Interviewer: What surface of the target does the binder cover?

Designer: A patch of helices and adjoining loops, mixing hydrophobic and charged side chains, on a DNA-binding MarR family transcriptional regulator from Klugiella xanthotipulae. All structures and outcomes here are predictions, with no experiment behind them.

Interviewer: The target sequence is: MYSTCMRHDLSAIDDALLRLRRIWEAPSRVTTEQGTPIDTSTVLIVDAITRLRYPDGPAHTPVHIAEVATRLDVTPSTASRLVNKAVAIGMVSRTPSPRDPRAAALHLTEEGEKLAHSAQAFREGYLARLVARWSSSELSVFATLLTRFANEGEQIEPSTAPR

The starting nanobody, numbered sequentially along its chain, is: QVQLVESGGGLVQPGGRLRLSCAASGFTFSNYIMQWYRQSPGTERELVAAINPGSGSTDYGDSVKGRFTISRDNAKTTVYLEMNSLKPEDTATYYCSAARMLGAYWGRGTQVTVSS

Predicted complex (target, then binder):
């Protein structure tokens, strides 16, 4: 049994999350700065590569299909097909992985970098408009709690934590 | 099918006024940030005004603050830009845009020319 206050807050979070799924609705295709139509999935691929290559680690680690698949919550075969599209239109390139030549290391091309930067700027601008009237304290707390919530949702129960 | 159709552009003298309209269809209009952008030849597209879906909060480019007003009518699925005290620098193609987190729809634009 849990408290009435906890039940009320969980219900509010549930409603908010269901309503928020709609902000992710977007055209299946977007237009590049050059006027070329491009799948929204290609934008997500370049974003995934951008985020994965700077994970705050001390050694830089190549980005692979498996990590992209995990980041986008798709199968490896789906990730491979989406990466192939991104390569075909000049946004991503492959090289053999240094430790496993059977695995491809993924990189952004110059055009892929431009797409990733403009797409991230667009998303940050969208967020800034939504929270324009929030105090800096409110925004900071929200960013911290939302990030923590997202991290919990991505985890399988820890099995190796020290006791 | 998504459509954004801008209208109300034209030729006007400095100090004049215009009202732009953008009729939208093919998506849930009330859930989108509606925006006006403009672009002159040889320049990058710049934000003119934006209006949030929920609160109706607005934002404006620095060069148009106090002169332009964005509004929306969710029942008519239409966004407006009232343009006052127009200057030659306001000459541009004006584009309507409907935005969500991952991207935006764009209209074809309407020309505004401010000429003495």
């Amino acid at each position: 049994m849990y408290s009435t206050c906890m039940r009320h807050d969980l219900s509010a979070i549930d409603d908010a999350l269901l309503r928020l799924r709609r902000i992710w609705e977007a055209p299946s295709r977007v237009t590049t700065e050059q006027g070329t139509p491009i799948d929204t999935s290609t934008v997500l691929i370049v974003d995934a590569i951008t985020r994965l290559r700077y994970p705050d680690g001390p050694a830089h680690t190549p980005v692979h299909i498996a990590e992209v698949a995990t980041r986008l919550d798709v199968t490896p075969s789906t990730a491979s097909r989406l990466v192939n599209k991104a390569v075909a239109i000049g946004m991503v390139s492959r090289t053999p992985s240094p430790r496993d030549p059977r695995a491809a290391a993924l990189h952004l091309t110059e055009e892929g970098e431009k797409l990733a930067h403009s797409a991230q700027a667009f998303r940050e601008g969208y967020l800034a408009r939504l929270v324009a009237r929030w105090s800096s304290s409110e925004l900071s707390v929200f960013a911290t709690l939302l990030t923590r919530f997202a991290n919990e949702g991505e985890q399988i129960e820890p099995s190796t934590a020290p006791r | 099918q998504v459509q954004l159709v801008e209208s109300g552009g034209g030729l006007v003298q400095p100090g004049g006024r215009l009202r732009l309209s953008c009729a939208a269809s093919g998506f849930t209009f009330s859930n989108y940030i509606m925006q006006w952008y403009r672009q002159s030849p040889g320049t990058e597209r710049e934000l003119v005004a934006a209006i949030n879906p929920g609160s109706g909060s607005t934002d404006y480019g620095d060069s148009v603050k106090g002169r332009f007003t964005i509004s929306r009518d969710n029942a008519k699925t239409t966004v407006y830009l009232e343009m006052n005290s127009l200057k030659p620098e306001d000459t541009a193609t004006y584009y309507c845009s409907a935005a969500r987190m991952l991207g935006a729809y764009w209209g074809r634009g309407t020309q505004v020319t401010v000429s003495s």

How does the first trial, Ile33Asn+Tyr105Val, fare?

Designer: Predicted affinity falls. The binder's Ile33, in CDR1, rests against target Tyr126 and Arg129, and its Tyr105, in CDR3, against target Pro27. The variant has no reliable pose. Both mutations remove hydrophobic surface, so either could be responsible.

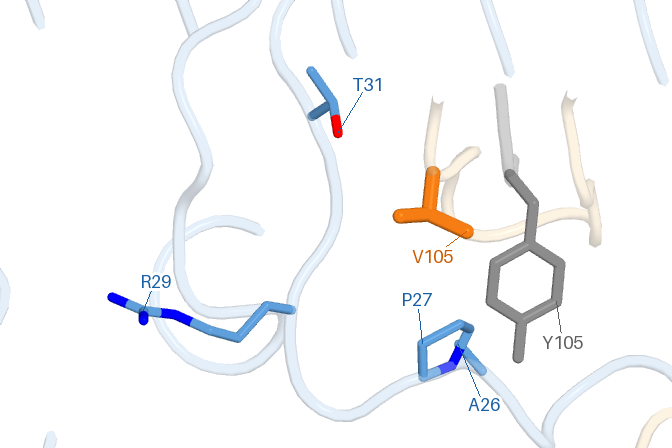
Tyr105Val near target Pro27, with the old side chain gray, the new one orange and target residues blue. Only one of the repeated predictions is pictured each time, with dashes for its possible hydrogen bonds; only those that persist from model to model count as bonds in the text.

Interviewer: What about Tyr105Arg?

Designer: It lowers predicted affinity, and the binding position becomes uncertain. A flat ring stacks well on target Pro27, and a flexible, charged chain is probably a poor substitute.

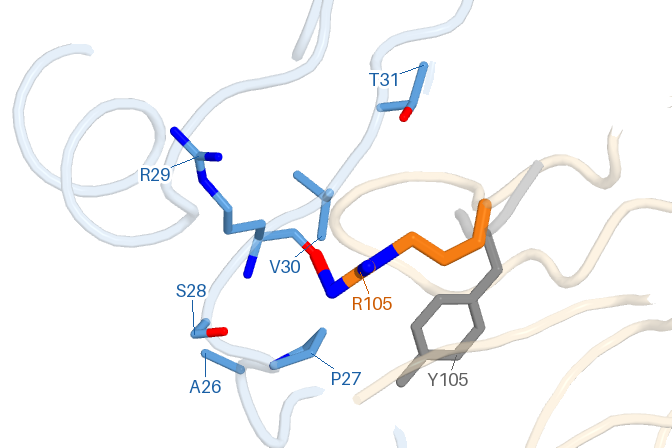
Tyr105Arg beside target Ala26, Pro27 and Arg29.

Interviewer: And Met101Phe, also in CDR3?

Designer: Predicted affinity is about level, so methionine stays. Both side chains nestle among target Trp24, Arg123, Tyr126 and Leu127, suggesting that this largely hydrophobic pocket accepts either shape.

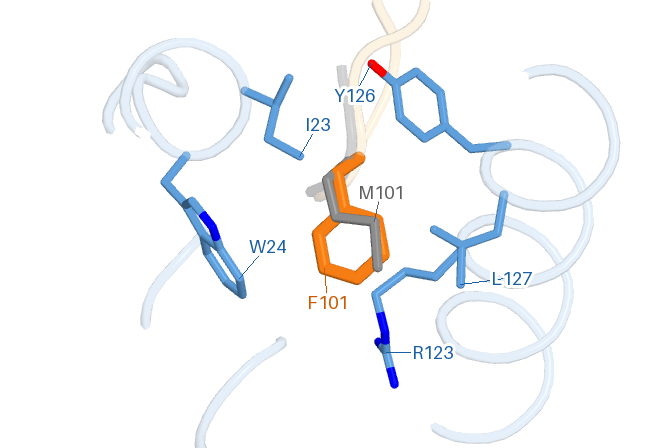
Met101Phe among target Trp24, Arg123, Tyr126 and Leu127.

Interviewer: What does Ser57Trp do in CDR2?

Designer: Predicted affinity rises, making this the current lead. Serine only grazes target Arg133, whereas tryptophan lies against both Ala132 and Arg133. Covering that loop with a broad ring apparently outweighs losing the salt bridge between binder Arg100 and target Glu25.

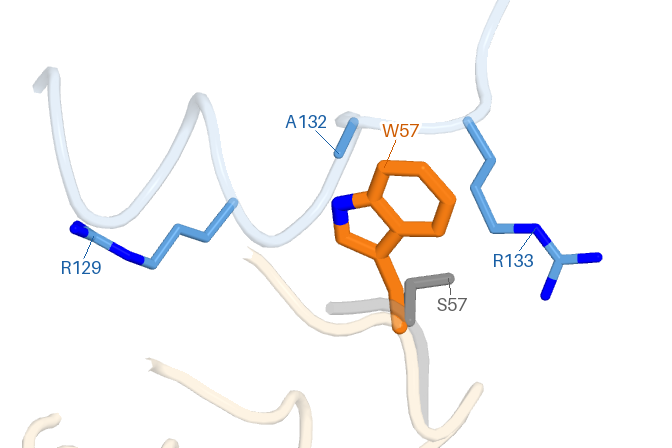
Ser57Trp beside target Arg129, Ala132 and Arg133.

Interviewer: How about Tyr32Phe+Arg100Gly?

Designer: The pair raises predicted affinity and joins the current lead. In CDR1, Tyr32 has no stable contact, but phenylalanine leans on target Glu25. In CDR3, Arg100 touches target Arg22 and Ile23 and hydrogen-bonds to the Arg22 backbone, while glycine merely brushes Phe122 and Tyr126. Binder Thr28 gains hydrogen bonds to target Glu25, and binder Asn31 meets target Arg22. Removing arginine may let CDR1 settle closer, but neither mutation can be credited alone.

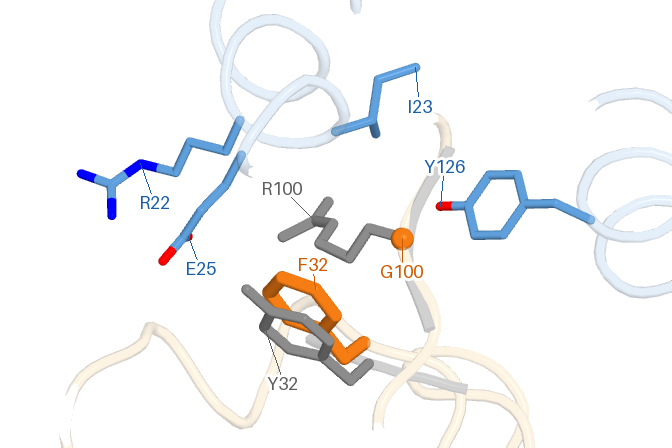
Tyr32Phe+Arg100Gly near target Arg22, Ile23, Glu25 and Tyr126.

Interviewer: What comes of Gln35Asp+Ala99Pro?

Designer: A fall in predicted affinity. In CDR1, aspartate turns a faint contact with target Arg129 into a salt bridge, and in CDR3, proline presses on target Tyr126, which alanine hardly reaches. But binder Thr28 loses its hydrogen bonds to target Glu25, and binder Ala50 leaves Arg129. Those losses may outweigh the gains.

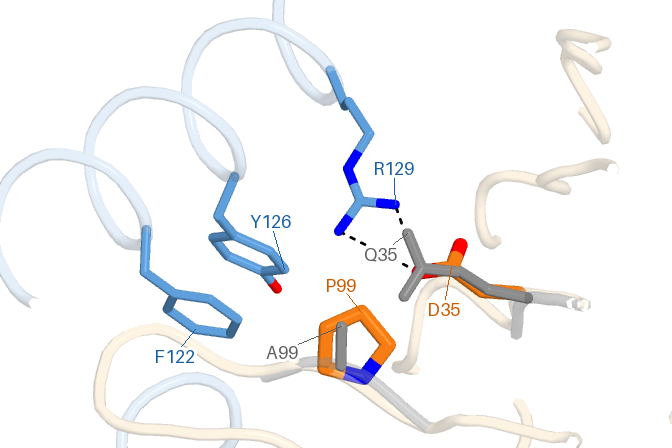
Gln35Asp+Ala99Pro with target Phe122, Tyr126 and Arg129.

Interviewer: And Gln35Asp by itself?

Designer: Predicted affinity drops here too. The bridge to target Arg129 forms, but binder Asp59 loses its own bridge to that arginine, and binder Ala50 loses contact with it. Binder Pro53 gains target Leu130, while binder Ala104 leaves target Phe122. The added charge seems to compete for a partner that is already taken.

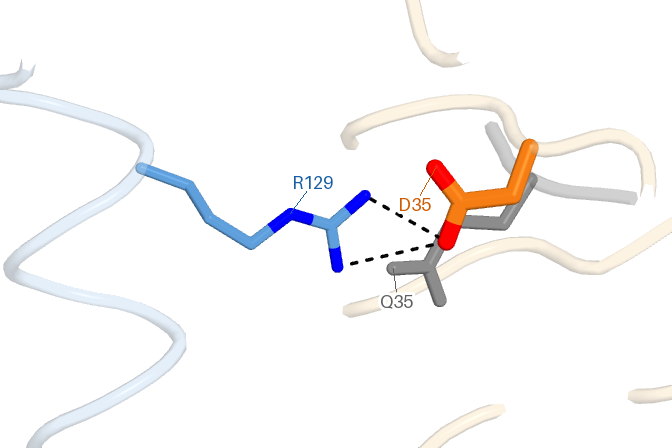
Gln35Asp beside target Arg129.

Interviewer: What happens with Phe27His+Pro53Gly?

Designer: Predicted affinity declines. In CDR1, Phe27 skims target Glu25, whereas histidine touches and hydrogen-bonds to target Arg22. Neither proline nor glycine at CDR2 position 53 holds a contact. Binder Asn31 and Trp57 gain contacts, but Thr28 again loses its bonds to target Glu25, and Ala50 slips off target Arg129. CDR1 may be trading away a better attachment.

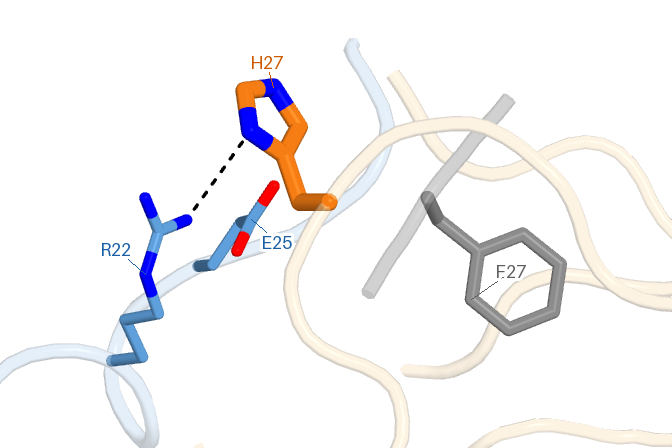
Phe27His near target Arg22 and Glu25.

Interviewer: How does Ala99Pro+Ala104Gln fare?

Designer: Predicted affinity falls sharply. Both CDR3 alanines lie by target Phe122, Ala99 loosely and Ala104 in direct contact, and the variant finds no dependable pose. Proline could distort the loop, or the longer, polar glutamine could crowd that ring.

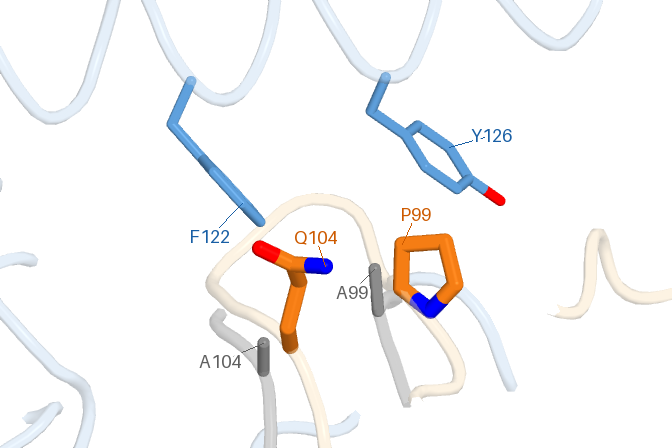
Ala99Pro+Ala104Gln near target Phe122 and Tyr126.

Interviewer: And Ile33Lys+Asn52Gly?

Designer: They bring a large drop in predicted affinity. Binder Ile33 sits against target Tyr126, Arg129 and Leu130, and Asn52, in CDR2, hydrogen-bonds to the Arg129 backbone. The variant cannot be placed with confidence. Lysine would put positive charge beside an arginine, and glycine removes the bonding side chain, so both are plausible causes.

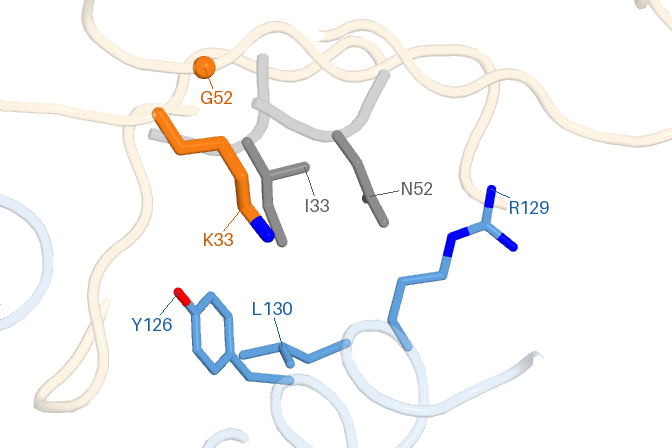
Ile33Lys+Asn52Gly beside target Tyr126, Arg129 and Leu130.

Interviewer: What does Ala99Pro do alone?

Designer: Predicted affinity plunges, and no clear pose emerges. Alanine makes only slight contact with target Phe122 and Tyr126, so I suspect the backbone: proline restricts its angles and lacks an amide hydrogen. The contacts don't explain why the fall is milder alongside Gln35Asp.

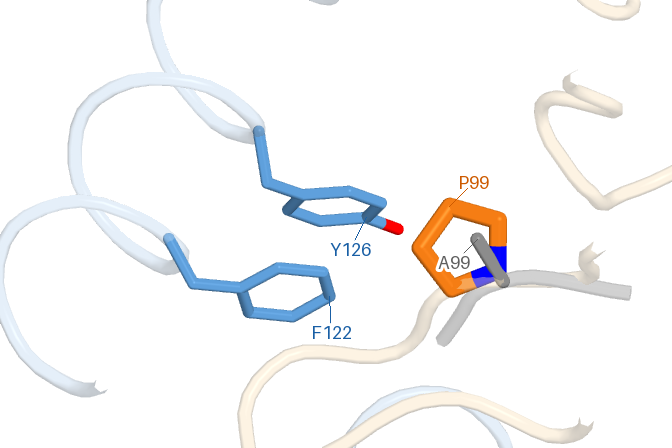
Ala99Pro near target Phe122 and Tyr126.

Interviewer: What about Phe32Val+Gly100Ser?

Designer: Predicted affinity is far lower, with the pose unresolved. Valine removes the ring lying on target Glu25, and serine adds a side chain where glycine skirts target Phe122 and Tyr126. This trial cannot separate the two.

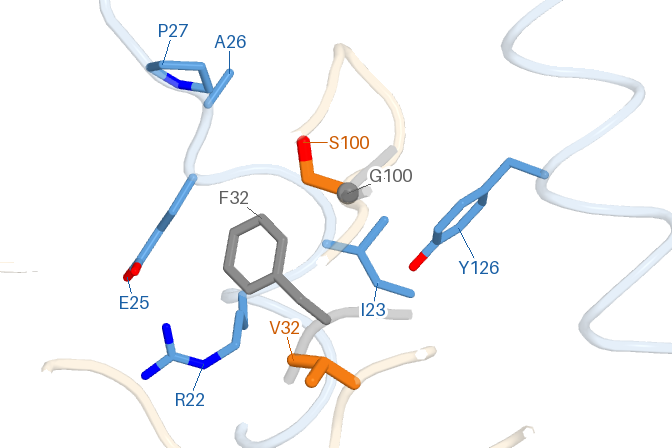
Phe32Val+Gly100Ser near target Arg22, Glu25 and Tyr126.

Interviewer: How does Asp59Glu+Leu102Val+Tyr105Phe turn out?

Designer: Predicted affinity rises, and all three enter the current lead. In CDR2, glutamate keeps the salt bridge to target Arg129. In CDR3, valine retains leucine's contacts with target Trp24 and Ala26 and adds Val43 and Leu44. Phenylalanine stays on target Pro27 but gives up tyrosine's contact and hydrogen bond with Ala26. Elsewhere, binder Val2 reaches target Pro27, binder Pro53 meets target Leu130, and binder Gln35 hydrogen-bonds to target Arg129 as Ala50 eases off it. The hydrophobic fit may be snugger, though the credit belongs to the set.

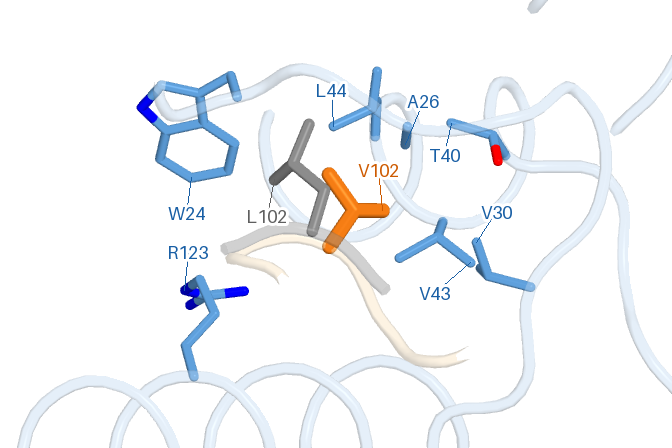
Leu102Val among target Trp24, Ala26, Val43 and Leu44.

Interviewer: And Ile33Phe+Val102Ala+Ala104Ile?

Designer: A steep fall in predicted affinity follows, without a trustworthy pose. Phenylalanine may overcrowd target Tyr126, Arg129 and Leu130, while alanine may underfill the pocket by target Val43 and Leu44. Isoleucine adds bulk where binder Ala104 touches target Phe122 and hydrogen-bonds through its backbone to target Thr31. Any of these could contribute.

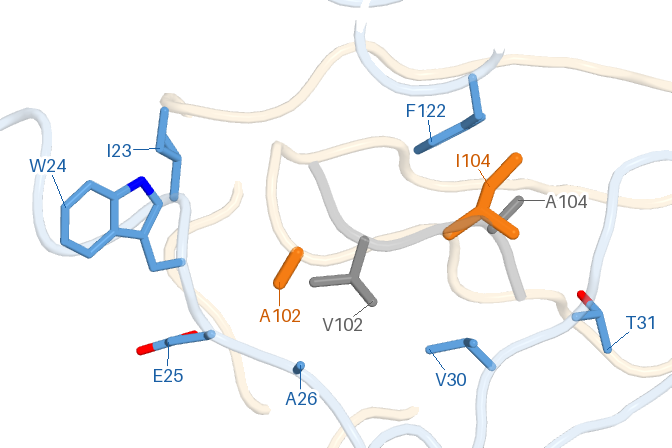
Val102Ala+Ala104Ile near target Trp24, Thr31 and Phe122.

Interviewer: What does Thr28Leu+Val102Trp give?

Designer: Much lower predicted affinity. In CDR1, leucine loses threonine's hydrogen bonds to target Glu25 and finds no lasting contact. Tryptophan bonds to the target's Trp24 backbone and touches Ala26, Pro27, Thr40 and Leu44, but no longer Val43. Binder Val2, Phe32 and Gln35 also lose interactions. The large ring may displace the binder, the lost hydroxyl may loosen it, or both.

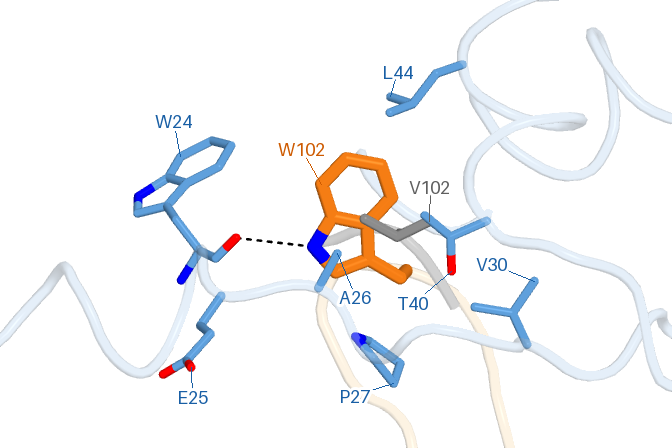
Val102Trp among target Trp24, Ala26, Pro27, Thr40 and Leu44.

Interviewer: How about Ala50Thr+Glu59Asp+Gly103Pro?

Designer: Predicted affinity drops heavily, and no convincing arrangement appears. Ala50, in CDR2, grazes target Arg129, and Gly103, in CDR3, skims target Val30, Thr31 and Phe122. Aspartate at 59 bridges to Arg129 in earlier leads, so crowding by threonine or stiffening by proline seems likelier, though neither is isolated.

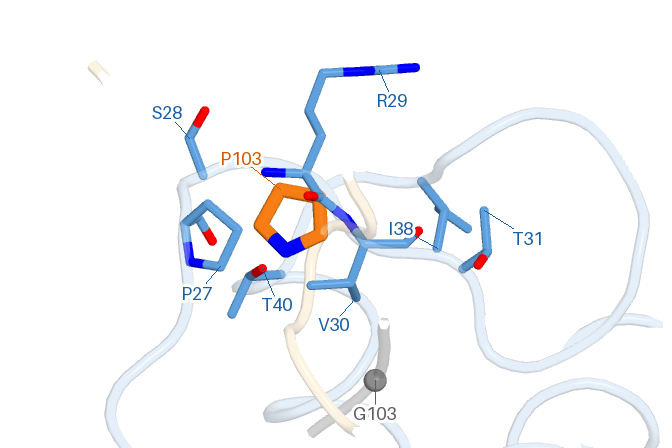
Gly103Pro laid onto the earlier design's pose, near target Val30 and Thr31.

Interviewer: And Phe32Val on its own?

Designer: Predicted affinity falls a long way, with no settled pose. Valine is probably too short to replace the ring against target Glu25. It could account for the earlier fall by itself, leaving the effect of Gly100Ser unknown.

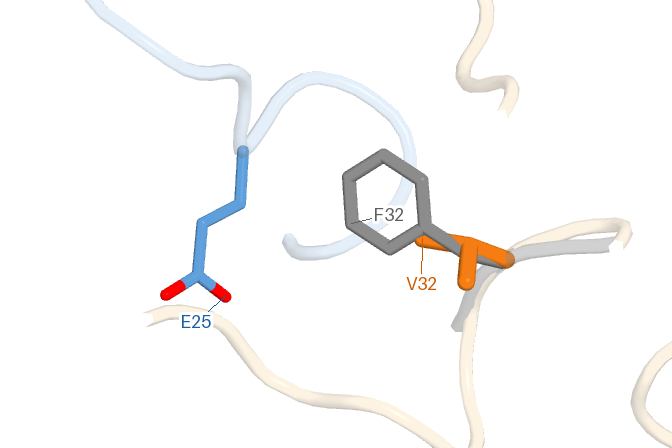
Phe32Val beside target Glu25.

Interviewer: Which design is best overall?

Designer: The one carrying Tyr32Phe+Ser57Trp+Asp59Glu+Arg100Gly+Leu102Val+Tyr105Phe. Its modelled interface is confident, and its predicted affinity is far above the start's. Its sequence is: QVQLVESGGGLVQPGGRLRLSCAASGFTFSNFIMQWYRQSPGTERELVAAINPGSGWTEYGDSVKGRFTISRDNAKTTVYLEMNSLKPEDTATYYCSAAGMVGAFWGRGTQVTVSS

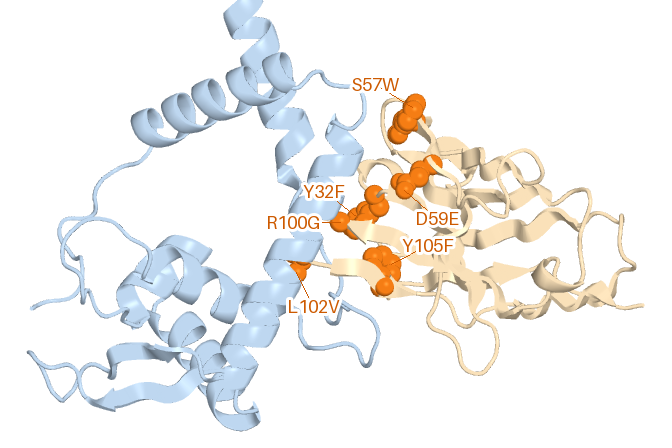
The final complex, with the target pale blue, the binder pale orange and the changed side chains as orange spheres.

Interviewer: What does this target want from a binder?

Designer: The predictions favor a hydrophobic CDR3: methionine or phenylalanine at 101 against target Trp24, Tyr126 and Leu127, a medium aliphatic residue at 102 by target Val43 and Leu44, and an aromatic ring at 105 on target Pro27. The best design keeps positions 99, 100, 103 and 104 small.

On one flank, the predictions favor binder Thr28 hydrogen-bonding to target Glu25, with Phe32 resting against it. On the other, they favor binder Ile33, Gln35, Asn52 and an acid at 59 around target Arg129, plus tryptophan at 57 over target Ala132 and Arg133.

Single mutations argue against valine at 32, aspartate at 35, proline at 99 and arginine at 105 of the binder. Replacing Thr28, Ile33, Asn52 or Ala104, or greatly resizing 102, also looks risky, though that evidence comes only from combinations. Here a new salt bridge or hydrogen bond brings no predicted gain when it costs established contacts.